The target is UPF0235 protein GEV05_11515 from Betaproteobacteria.

Target sequence: MTPRHRSAQPLPVWAKARPDGAGLVLTLHVQPGARASGPAGRHGEALKLRIAAPATDNKANEALGAFLQRSLGVPRASIRIAHGRSSRHKVVEIAAEPQSVAARLNAWDRGETP

Starting binder sequence: SDLERLKALVAQAVKAKSKAEKERIKREFKRIYKSASKETQKRMYRKLRASGLIEIYYEYADILN

This is the structural model for those sequences.
Amino acid sequence: MTPRHRSAQPLPVWAKARPDGAGLVLTLHVQPGARASGPAGRHGEALKLRIAAPATDNKANEALGAFLQRSLGVPRASIRIAHGRSSRHKVVEIAAEPQSVAARLNAWDRGETP
Amino acid sequence: SDLERLKALVAQAVKAKSKAEKERIKREFKRIYKSASKETQKRMYRKLRASGLIEIYYEYADILN
């Protein structure tokens, strides 16, 4: 049976297909210093994401990548912070088919933990 | 072409010295980008990414707004 458009899940507002069709883009508000990593609702039009790592840019960014790798099941090399490496407001590109992660992203948007 | 106009604005943005000049360039980039064809939008994204200037794309092409 060929999949139809109605079976495809929309992405949450903080997730968009990459313009070149080679993956997706997440808009995140990252809060380091948490006891556990995980989604924490929306922050404006971004997903708030707590990260269990010190506030230093290198450690928080590495932990963010590791969290996204584990929770979305994508290779670490597919994850790149494209904007805001030194800011809590980050844009992250992921080189993965958007529908392969859409259900998990929507669950996060609804407040469901991984 | 819209692509050449967008490329020229990026070159201006790299050289801009004042906040007002940067805001003018950003507004003009957004205007042209939004009205450009999908092919032009994709080509501009690819060019900025290949040139190491992807942060200009995310700042100017309204991805963050």
């Amino acid at each position: 049976m060929t999949p139809r458009h109605r079976s495809a899940q929309p992405l949450p507002v903080w997730a968009k297909a990459r313009p070149d069709g080679a993956g997706l883009v997440l808009t995140l508000h990252v809060q380091p210093g948490a006891r556990a990593s995980g989604p924490a609702g929306r922050h404006g039009e971004a997903l708030k994401l707590r990260i269990a790592a010190p506030a230093t840019d290198n450690k928080a960014n590495e932990a963010l990548g590791a969290f996204l790798q584990r929770s979305l099941g994508v290779p670490r090399a597919s994850i790149r912070i494209a904007h805001g490496r030194s800011s809590r407001h980050k844009v992250v590109e992921i080189a993965a088919e958007p529908q392969s992660v859409a259900a998990r992203l929507n669950a996060w948007d609804r407040g469901e933990t991984p | 072409s819209d692509l050449e106009r967008l490329k020229a604005l990026v070159a201006q943005a790299v050289k801009a010295k004042s906040k007002a000049e940067k805001e003018r360039i950003k507004r003009e980039f957004k205007r042209i980008y939004k009205s450009a064809s999908k092919e032009t939008q994709k080509r501009m994204y690819r060019k900025l990414r290949a040139s190491g200037l992807i942060e200009i794309y995310y700042e100017y092409a309204d991805i963050l707004n």

Every structure and outcome here comes from a computer model of the interface, not from an experiment.

What happens when the binder's terminal loop takes the swaps Ile63Tyr/Leu64Pro?

Prediction: The variant ranks about level with the starting design, which remains the current lead. Ile63 only grazes the target's Lys16, whereas the larger Tyr63 rests against it. Meanwhile, Leu64's packing on the target's Val91 is lost, as Pro64 finds no lasting partner. The gain and the loss may cancel, or both may matter little.

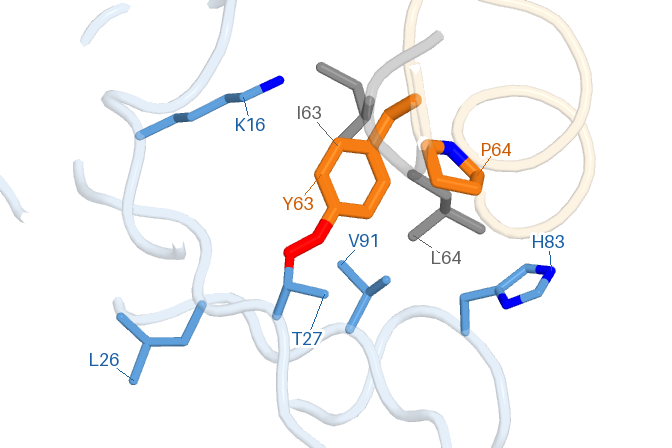
Ile63Tyr/Leu64Pro near the target's Lys16 and Val91, with old side chains in gray, new ones in orange and target residues in blue. The close-ups each come from a single predicted structure, whose polar contacts are dashed; the text counts only contacts that most of the models share.

How does Ile54Glu, in the binder's fourth helix, affect the interface?

Prediction: Predicted affinity is lower, and the swap is dropped. Ile54 lies against Ala82 on a target strand, but with glutamate the model cannot place the binder reliably. Although the target's Arg80 offers an opposite charge nearby, its Glu93 is also close, and a long, acidic side chain may fit poorly between them.

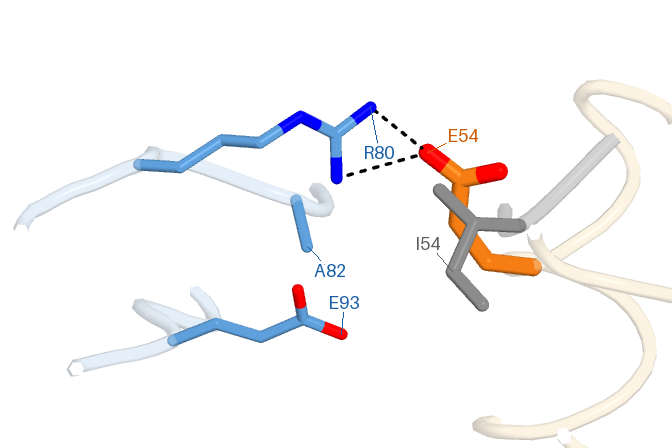
Ile54Glu beside the target's Arg80, Ala82 and Glu93.

What does Leu64Ile do in the terminal loop?

Prediction: The ranking is essentially unchanged, so the current lead stays. Leu64 touches the target's Val91, and Ile64 keeps that contact while also reaching His83. The two side chains are hydrophobic isomers, and the extra contact brings no evident benefit.

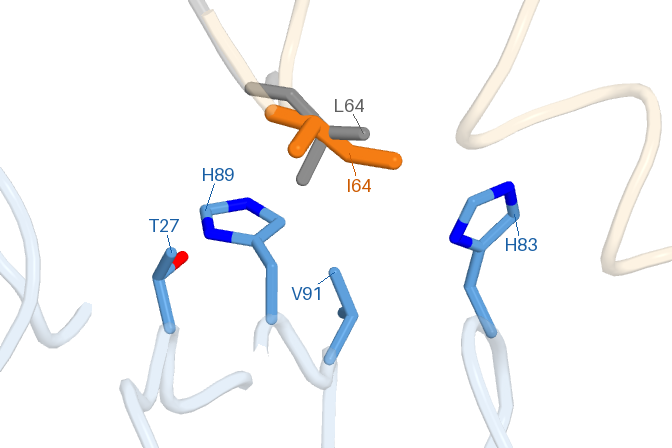
Leu64Ile with the target's His83 and Val91.

What follows from Tyr57Phe, which removes a hydroxyl from the fourth helix?

Prediction: Predicted affinity holds steady, and the swap is not kept. Both rings sit against Pro19 in a target loop. Aromatic faces pair well with proline, so the ring probably supplies this contact with little help from the hydroxyl.

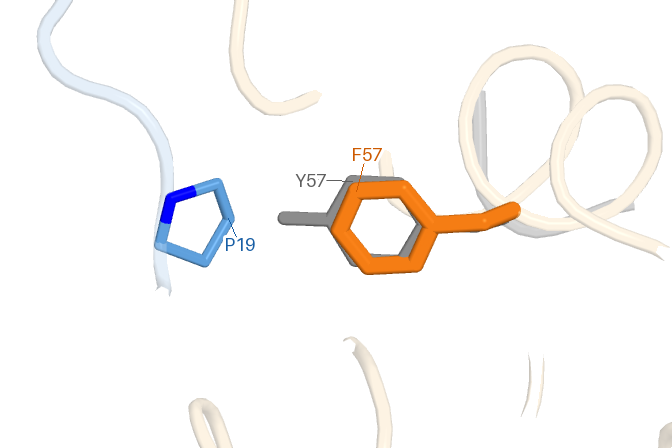
Tyr57Phe next to the target's Pro19.

How does the binder fare with Ile54Thr/Tyr60Leu/Asp62Gly?

Prediction: This variant ranks higher and becomes the current lead, carrying all three swaps forward. Where Ile54 simply packed against the target's Ala82, Thr54 hydrogen-bonds to that residue's backbone, and it both touches and hydrogen-bonds to Arg80. Threonine keeps isoleucine's branched shape while adding a hydroxyl, which suits a site with polar partners.

Binder positions 60, in the fourth helix, and 62, in the loop, have no persistent target contact before or after. Thr54 is the most visible explanation, but the other swaps could alter the binder's own shape, so the credit cannot be divided.

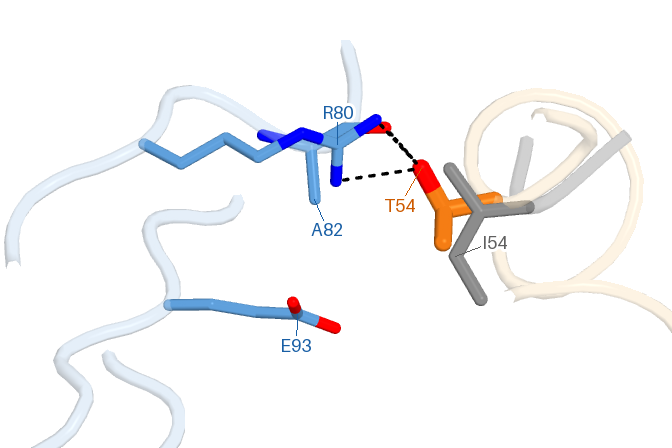
Ile54Thr among the target's Arg80, Ala82 and Glu93.

What is the effect of Tyr58Thr/Ile63Thr/Leu64Asp?

Prediction: Predicted affinity is far lower, and none of the swaps is kept. From the fourth helix, Tyr58 covers the target's Val25, Ala82, His83, Val91 and Glu93, and hydrogen-bonds to Glu93. In the current lead's loop, Ile63 meets the target's Thr27 and Leu64 its Glu45. With smaller, polar residues at all three positions, no dependable arrangement emerges. Losing the broad ring is a likely cause, though the loop swaps may contribute.

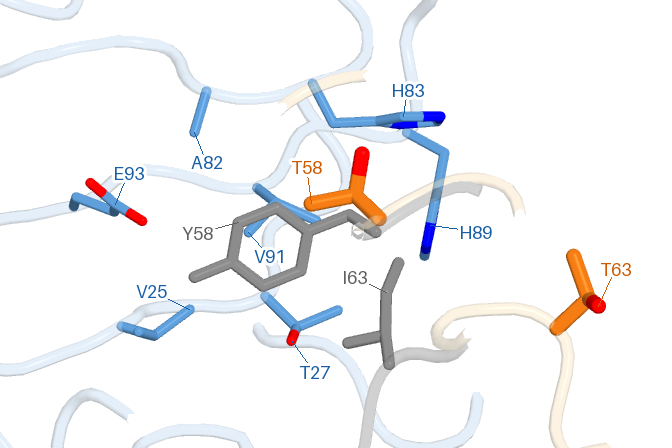
Tyr58Thr and Ile63Thr, overlaid on the earlier design's pose, near the target's Val25, Thr27, Val91 and Glu93.

Where does Thr54Val/Glu55Asp leave the design?

Prediction: It ranks about the same, and the current lead is retained. Valine resembles threonine but lacks the hydroxyl, so Val54 loses the hydrogen bonds and only brushes the target's Arg80, Ala82 and Glu93.

Next along the helix, Glu55 packs against the target's His83 and hydrogen-bonds to the backbone at Ala82 and Gly84. Asp55 instead stays against His83 and directs its hydrogen bonds there. The binder's Ile63 also picks up the target's Lys16. These changes may offset one another.

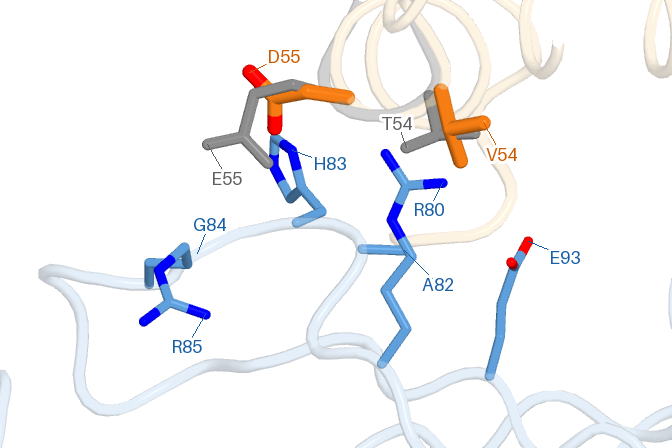
Thr54Val/Glu55Asp alongside the target's Arg80, Ala82, His83 and Gly84.

What comes of Glu55Val/Leu64Glu?

Prediction: The pair lowers predicted affinity and is set aside. Val55 still contacts the target's His83, but Glu55's hydrogen bonds to Ala82 and Gly84 are gone. In the loop, Leu64's packing against the target's Glu45 gives way to Glu64's glancing contact with Lys16 and Thr27. The missing hydrogen bonds are a plausible cost, although either swap could be responsible.

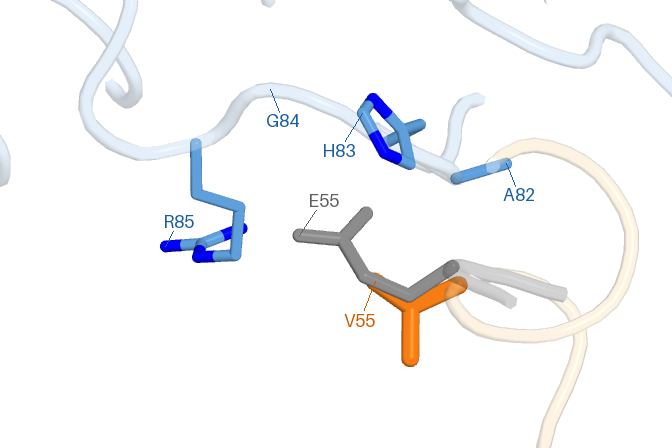
Glu55Val by the target's Ala82, His83 and Gly84.

How does the design respond to Arg49His/Glu55Phe?

Prediction: It ranks far lower, leaving the current lead in place. Arg49, in the binder's third helix, forms a salt bridge with the target's Glu93 and lies against Arg18 despite their like charges. Histidine is shorter and mostly uncharged, so it is a poor substitute in that bridge. Phenylalanine, for its part, puts a bulky nonpolar ring where Glu55 hydrogen-bonds to the target's backbone. The variant's placement is uncertain, and both changes may hurt.

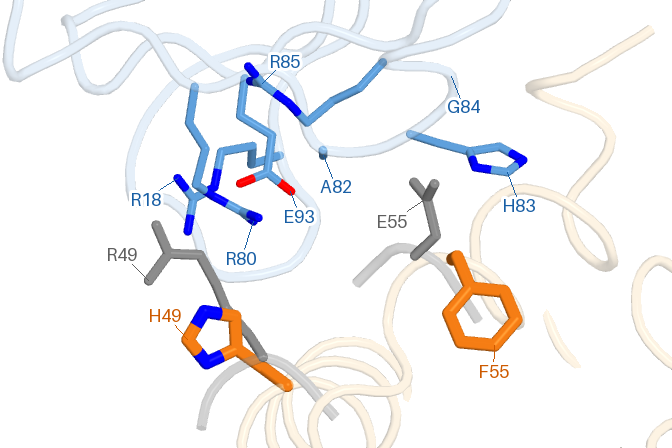
Arg49His/Glu55Phe with the target's Arg18, His83, Gly84 and Glu93.

What does Tyr58Ser do on its own?

Prediction: Predicted affinity is much lower, and Tyr58 stays. The model no longer settles on a bound position. Serine retains a hydroxyl, but it is probably too short to reach the target's Glu93 and has no ring to cover Val25, Ala82, His83 and Val91. This single swap shows how heavily the modelled interface depends on position 58.

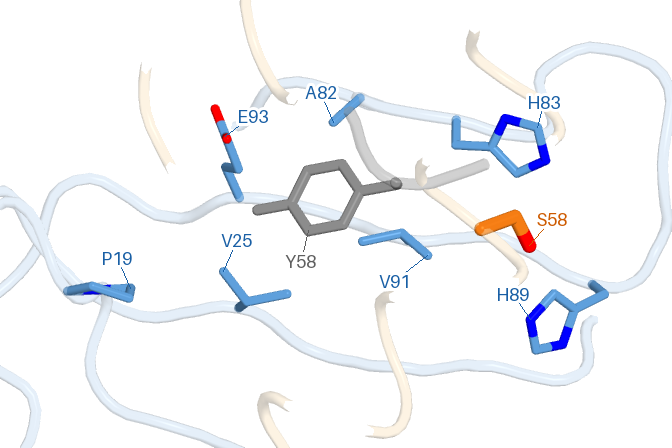
Tyr58Ser facing the target's Val25, Ala82, His83, Val91 and Glu93.

How does Thr54Asn/Tyr58Glu compare with the current lead?

Prediction: The variant ranks far below it and is discarded. Asparagine can form hydrogen bonds, but its geometry may not reproduce those of Thr54 with the target's Arg80 and Ala82. Glu58 replaces the ring with a negative charge beside a largely hydrophobic patch and the target's acidic Glu93. No reliable complex results. Given the serine outcome, losing Tyr58 could explain this alone, so little can be concluded about Asn54.

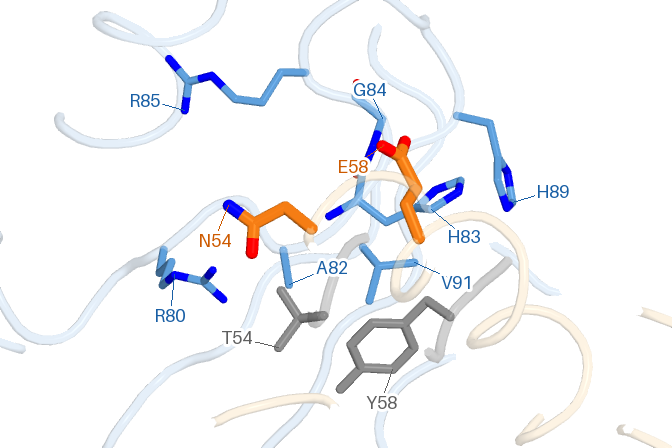
Thr54Asn/Tyr58Glu, superimposed on the earlier design's pose, near the target's Arg80, Ala82, His83 and Val91.

What happens with Arg49Lys/Glu59Ile?

Prediction: Predicted affinity comes out lower, so neither swap is adopted. Lysine preserves Arg49's positive charge, but lacks the flat guanidinium group that can pair with the target's Glu93 and lie against Arg18. Glu59, in the fourth helix, makes only a faint contact with the target's His83. The new contacts cannot be read with confidence. A preference for arginine would fit both this and the histidine variant, though neither changes position 49 alone.

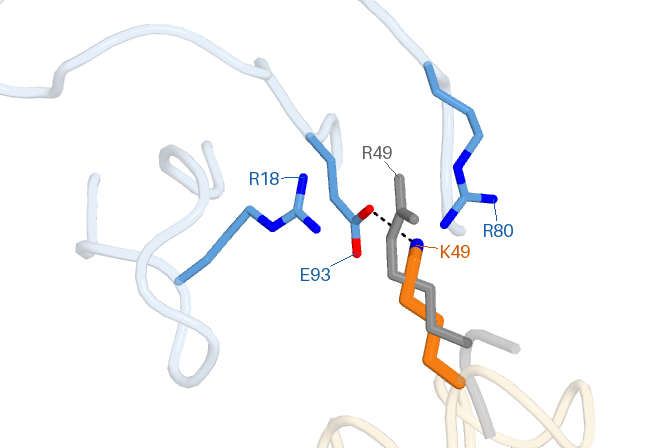
Arg49Lys near the target's Arg18, Arg80 and Glu93.

What is the result of Glu55Leu?

Prediction: The design ranks much lower, and the swap is rejected. Glu55's contacts with the target's Ala82, His83 and Gly84 give way to an unresolved interface. Leucine is similar in size and favors helices, but its side chain cannot hydrogen-bond. Together with the valine and phenylalanine variants, this suggests that hydrophobic packing is not enough at this polar site.

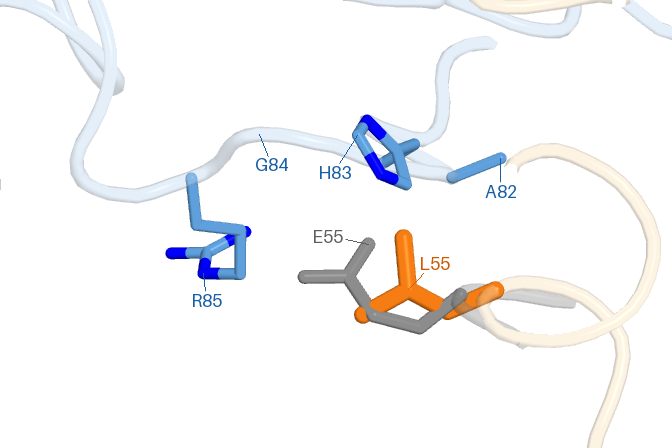
Glu55Leu, placed on the earlier design's pose, beside the target's Ala82, His83 and Gly84.

How does the third helix take Tyr45Trp?

Prediction: Predicted affinity is far lower, and the current lead keeps Tyr45. This tyrosine hydrogen-bonds to the target's Arg18 and Glu93 while resting on Pro19 and Asp20, linking a target loop to a strand. With tryptophan, the model finds no convincing fit. The larger ring system may crowd the site, and it has no hydroxyl to reproduce tyrosine's bonding.

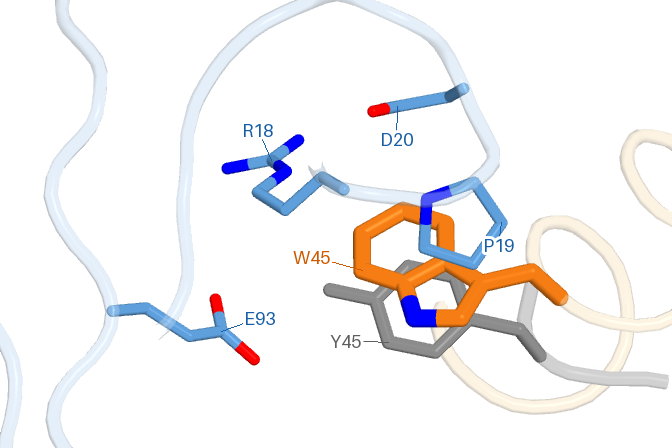
Tyr45Trp amid the target's Arg18, Pro19, Asp20 and Glu93.

What effect does Lys42Gly/Tyr58Glu have?

Prediction: The ranking is far lower, and both swaps are dropped. Lys42 only skims the target's Pro19, though glycine could loosen the binder's third helix. Glu58 again removes the ring from the patch around the target's Val25 and Val91 and brings a like charge toward Glu93. The binder's position is left undetermined. The change at 58 is probably sufficient, so the cost of Gly42 remains unknown.

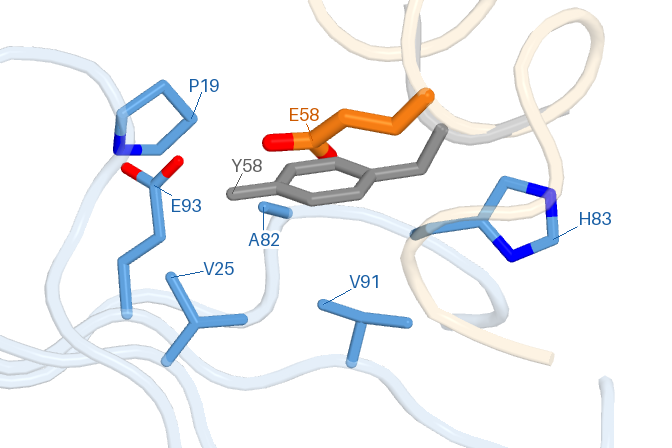
Tyr58Glu, laid over the earlier design's pose, with the target's Val25, Val91 and Glu93.

Where does Tyr45Met/Glu55Gln/Leu64Phe rank?

Prediction: It ranks far below the current lead and is not carried forward. Methionine's side chain cannot replace Tyr45's hydrogen bonds to the target's Arg18 and Glu93. Glutamine keeps Glu55's length but removes its charge near the target's His83 and Gly84, and phenylalanine enlarges the loop residue that touched the target's Glu45. Without a trustworthy bound structure, and with three simultaneous swaps, no single cause can be assigned.

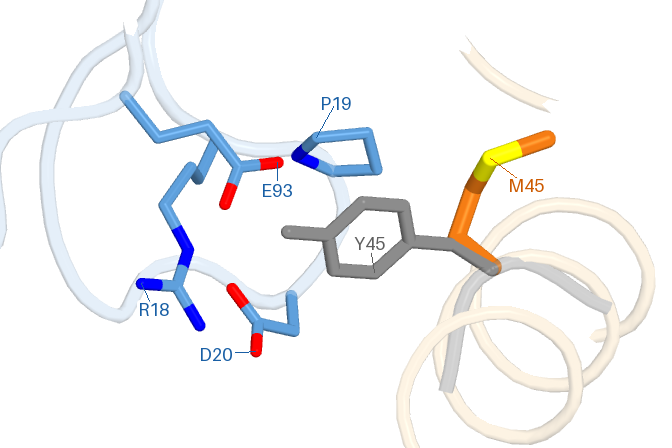
Tyr45Met, set onto the earlier design's pose, near the target's Arg18, Pro19, Asp20 and Glu93.

What do the swaps Arg46Asn/Tyr58Thr/Asn65Tyr produce?

Prediction: They give much lower predicted affinity, so the current lead stands. Arg46, in the third helix, lies against the target's Asp20, where asparagine offers less reach and no complementary charge. The terminal Asn65 has no regular partner. The variant does not dock reliably, and a tyrosine at the tail evidently does not rescue it. Like serine, Thr58 is probably too small to span the target's surface from Val25 to His83.

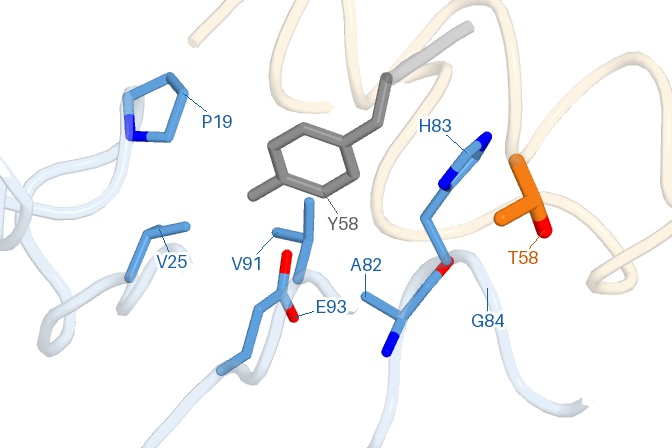
Tyr58Thr, mapped onto the earlier design's pose, facing the target's Val25, His83, Val91 and Glu93.

What does Glu55Asp do on its own?

Prediction: Predicted affinity is higher, and this variant becomes the current lead. Asp55 preserves Glu55's backbone-to-backbone hydrogen bond with the target's Ala82, its bond to the Gly84 backbone and its packing against His83. It also adds hydrogen bonding to His83. The shorter side chain may hold the same acidic group in a better position, with less flexibility to lose.

The earlier Thr54Val/Glu55Asp variant differs from this one only at position 54 and gave no gain, which suggests that threonine's hydroxyl matters too.

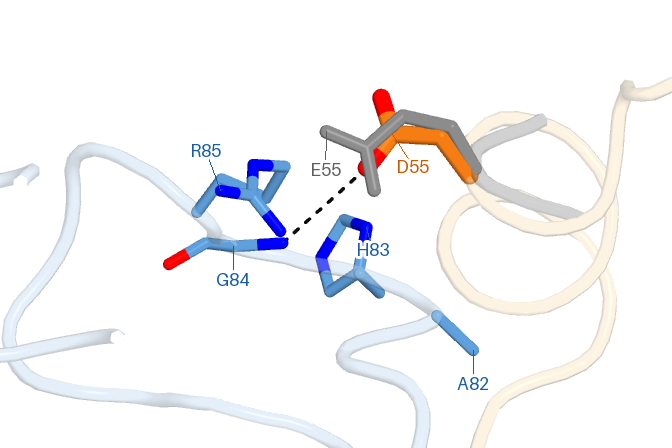
Glu55Asp against the target's Ala82, His83 and Gly84.

How does the design fare with Tyr57Phe/Ile63Tyr?

Prediction: It ranks higher, and both swaps enter the current lead. Phe57 maintains the ring contact with the target's Pro19. In the loop, Ile63 had been touching the target's Val91, whereas Tyr63 lies against Lys16 and Val25, whose nonpolar carbons suit an aromatic ring. Elsewhere, packing against the target's Arg18 passes from the binder's Arg49 to its Tyr45.

Neither swap brought a gain in the starting design, where Tyr63 was paired with Pro64. Their value may therefore depend on the surrounding residues, and neither can be credited alone.

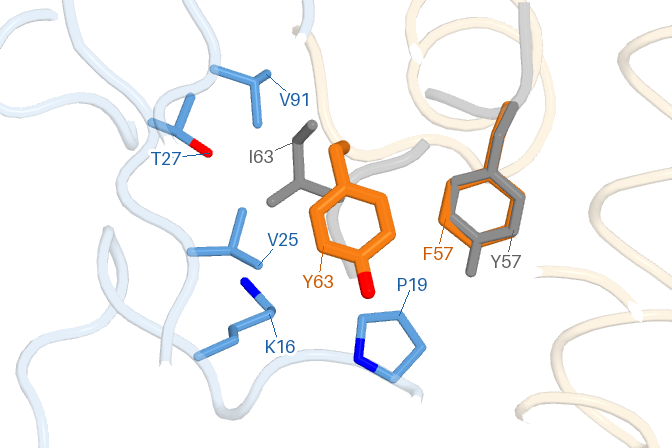
Tyr57Phe/Ile63Tyr with the target's Lys16, Pro19 and Val25.

This design, Ile54Thr/Glu55Asp/Tyr57Phe/Tyr60Leu/Asp62Gly/Ile63Tyr, is the best overall. It ranks far higher than the start, and its interface is modelled with confidence.

Final binder sequence: SDLERLKALVAQAVKAKSKAEKERIKREFKRIYKSASKETQKRMYRKLRASGLTDIFYELAGYLN

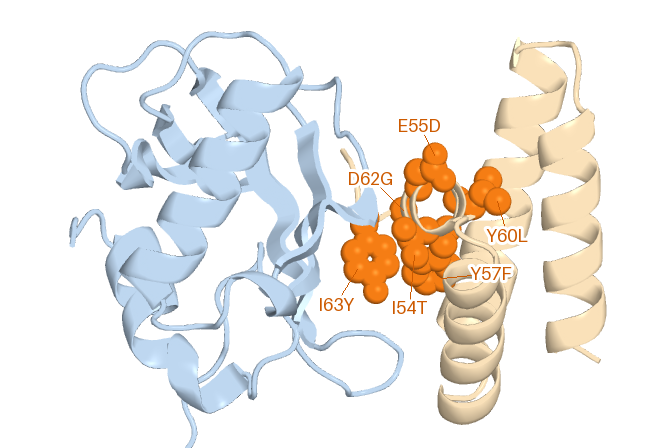
The whole final complex, with the target in pale blue, the binder in pale orange and side chains that differ from the start as orange spheres.

For this target, the predictions favor a binder anchored by two tyrosines. Tyr58 covers the strand surface formed by the target's Val25, Ala82, His83 and Val91, Tyr45 meets the loop from Arg18 to Asp20, and both hydrogen-bond to Glu93. The binder's Arg49 adds a salt bridge to that same glutamate and appears worth keeping, although it was only changed alongside other residues.

Along the target's Arg80 to Gly84 stretch, the predictions favor short hydrogen-bonding side chains: threonine at binder position 54 and aspartate at 55. Around the margins, they support an aromatic ring at 57 against the target's Pro19, tyrosine at 63 against Lys16 and Val25, and Lys42 and Arg46 near Asp20. Position 64 appears more tolerant, with leucine or isoleucine able to reach the target's His83 and Val91.

The changes they argue against are small or acidic residues at 58, hydrophobic residues at 55, glutamate at 54 and replacement of Tyr45, even by another aromatic such as tryptophan.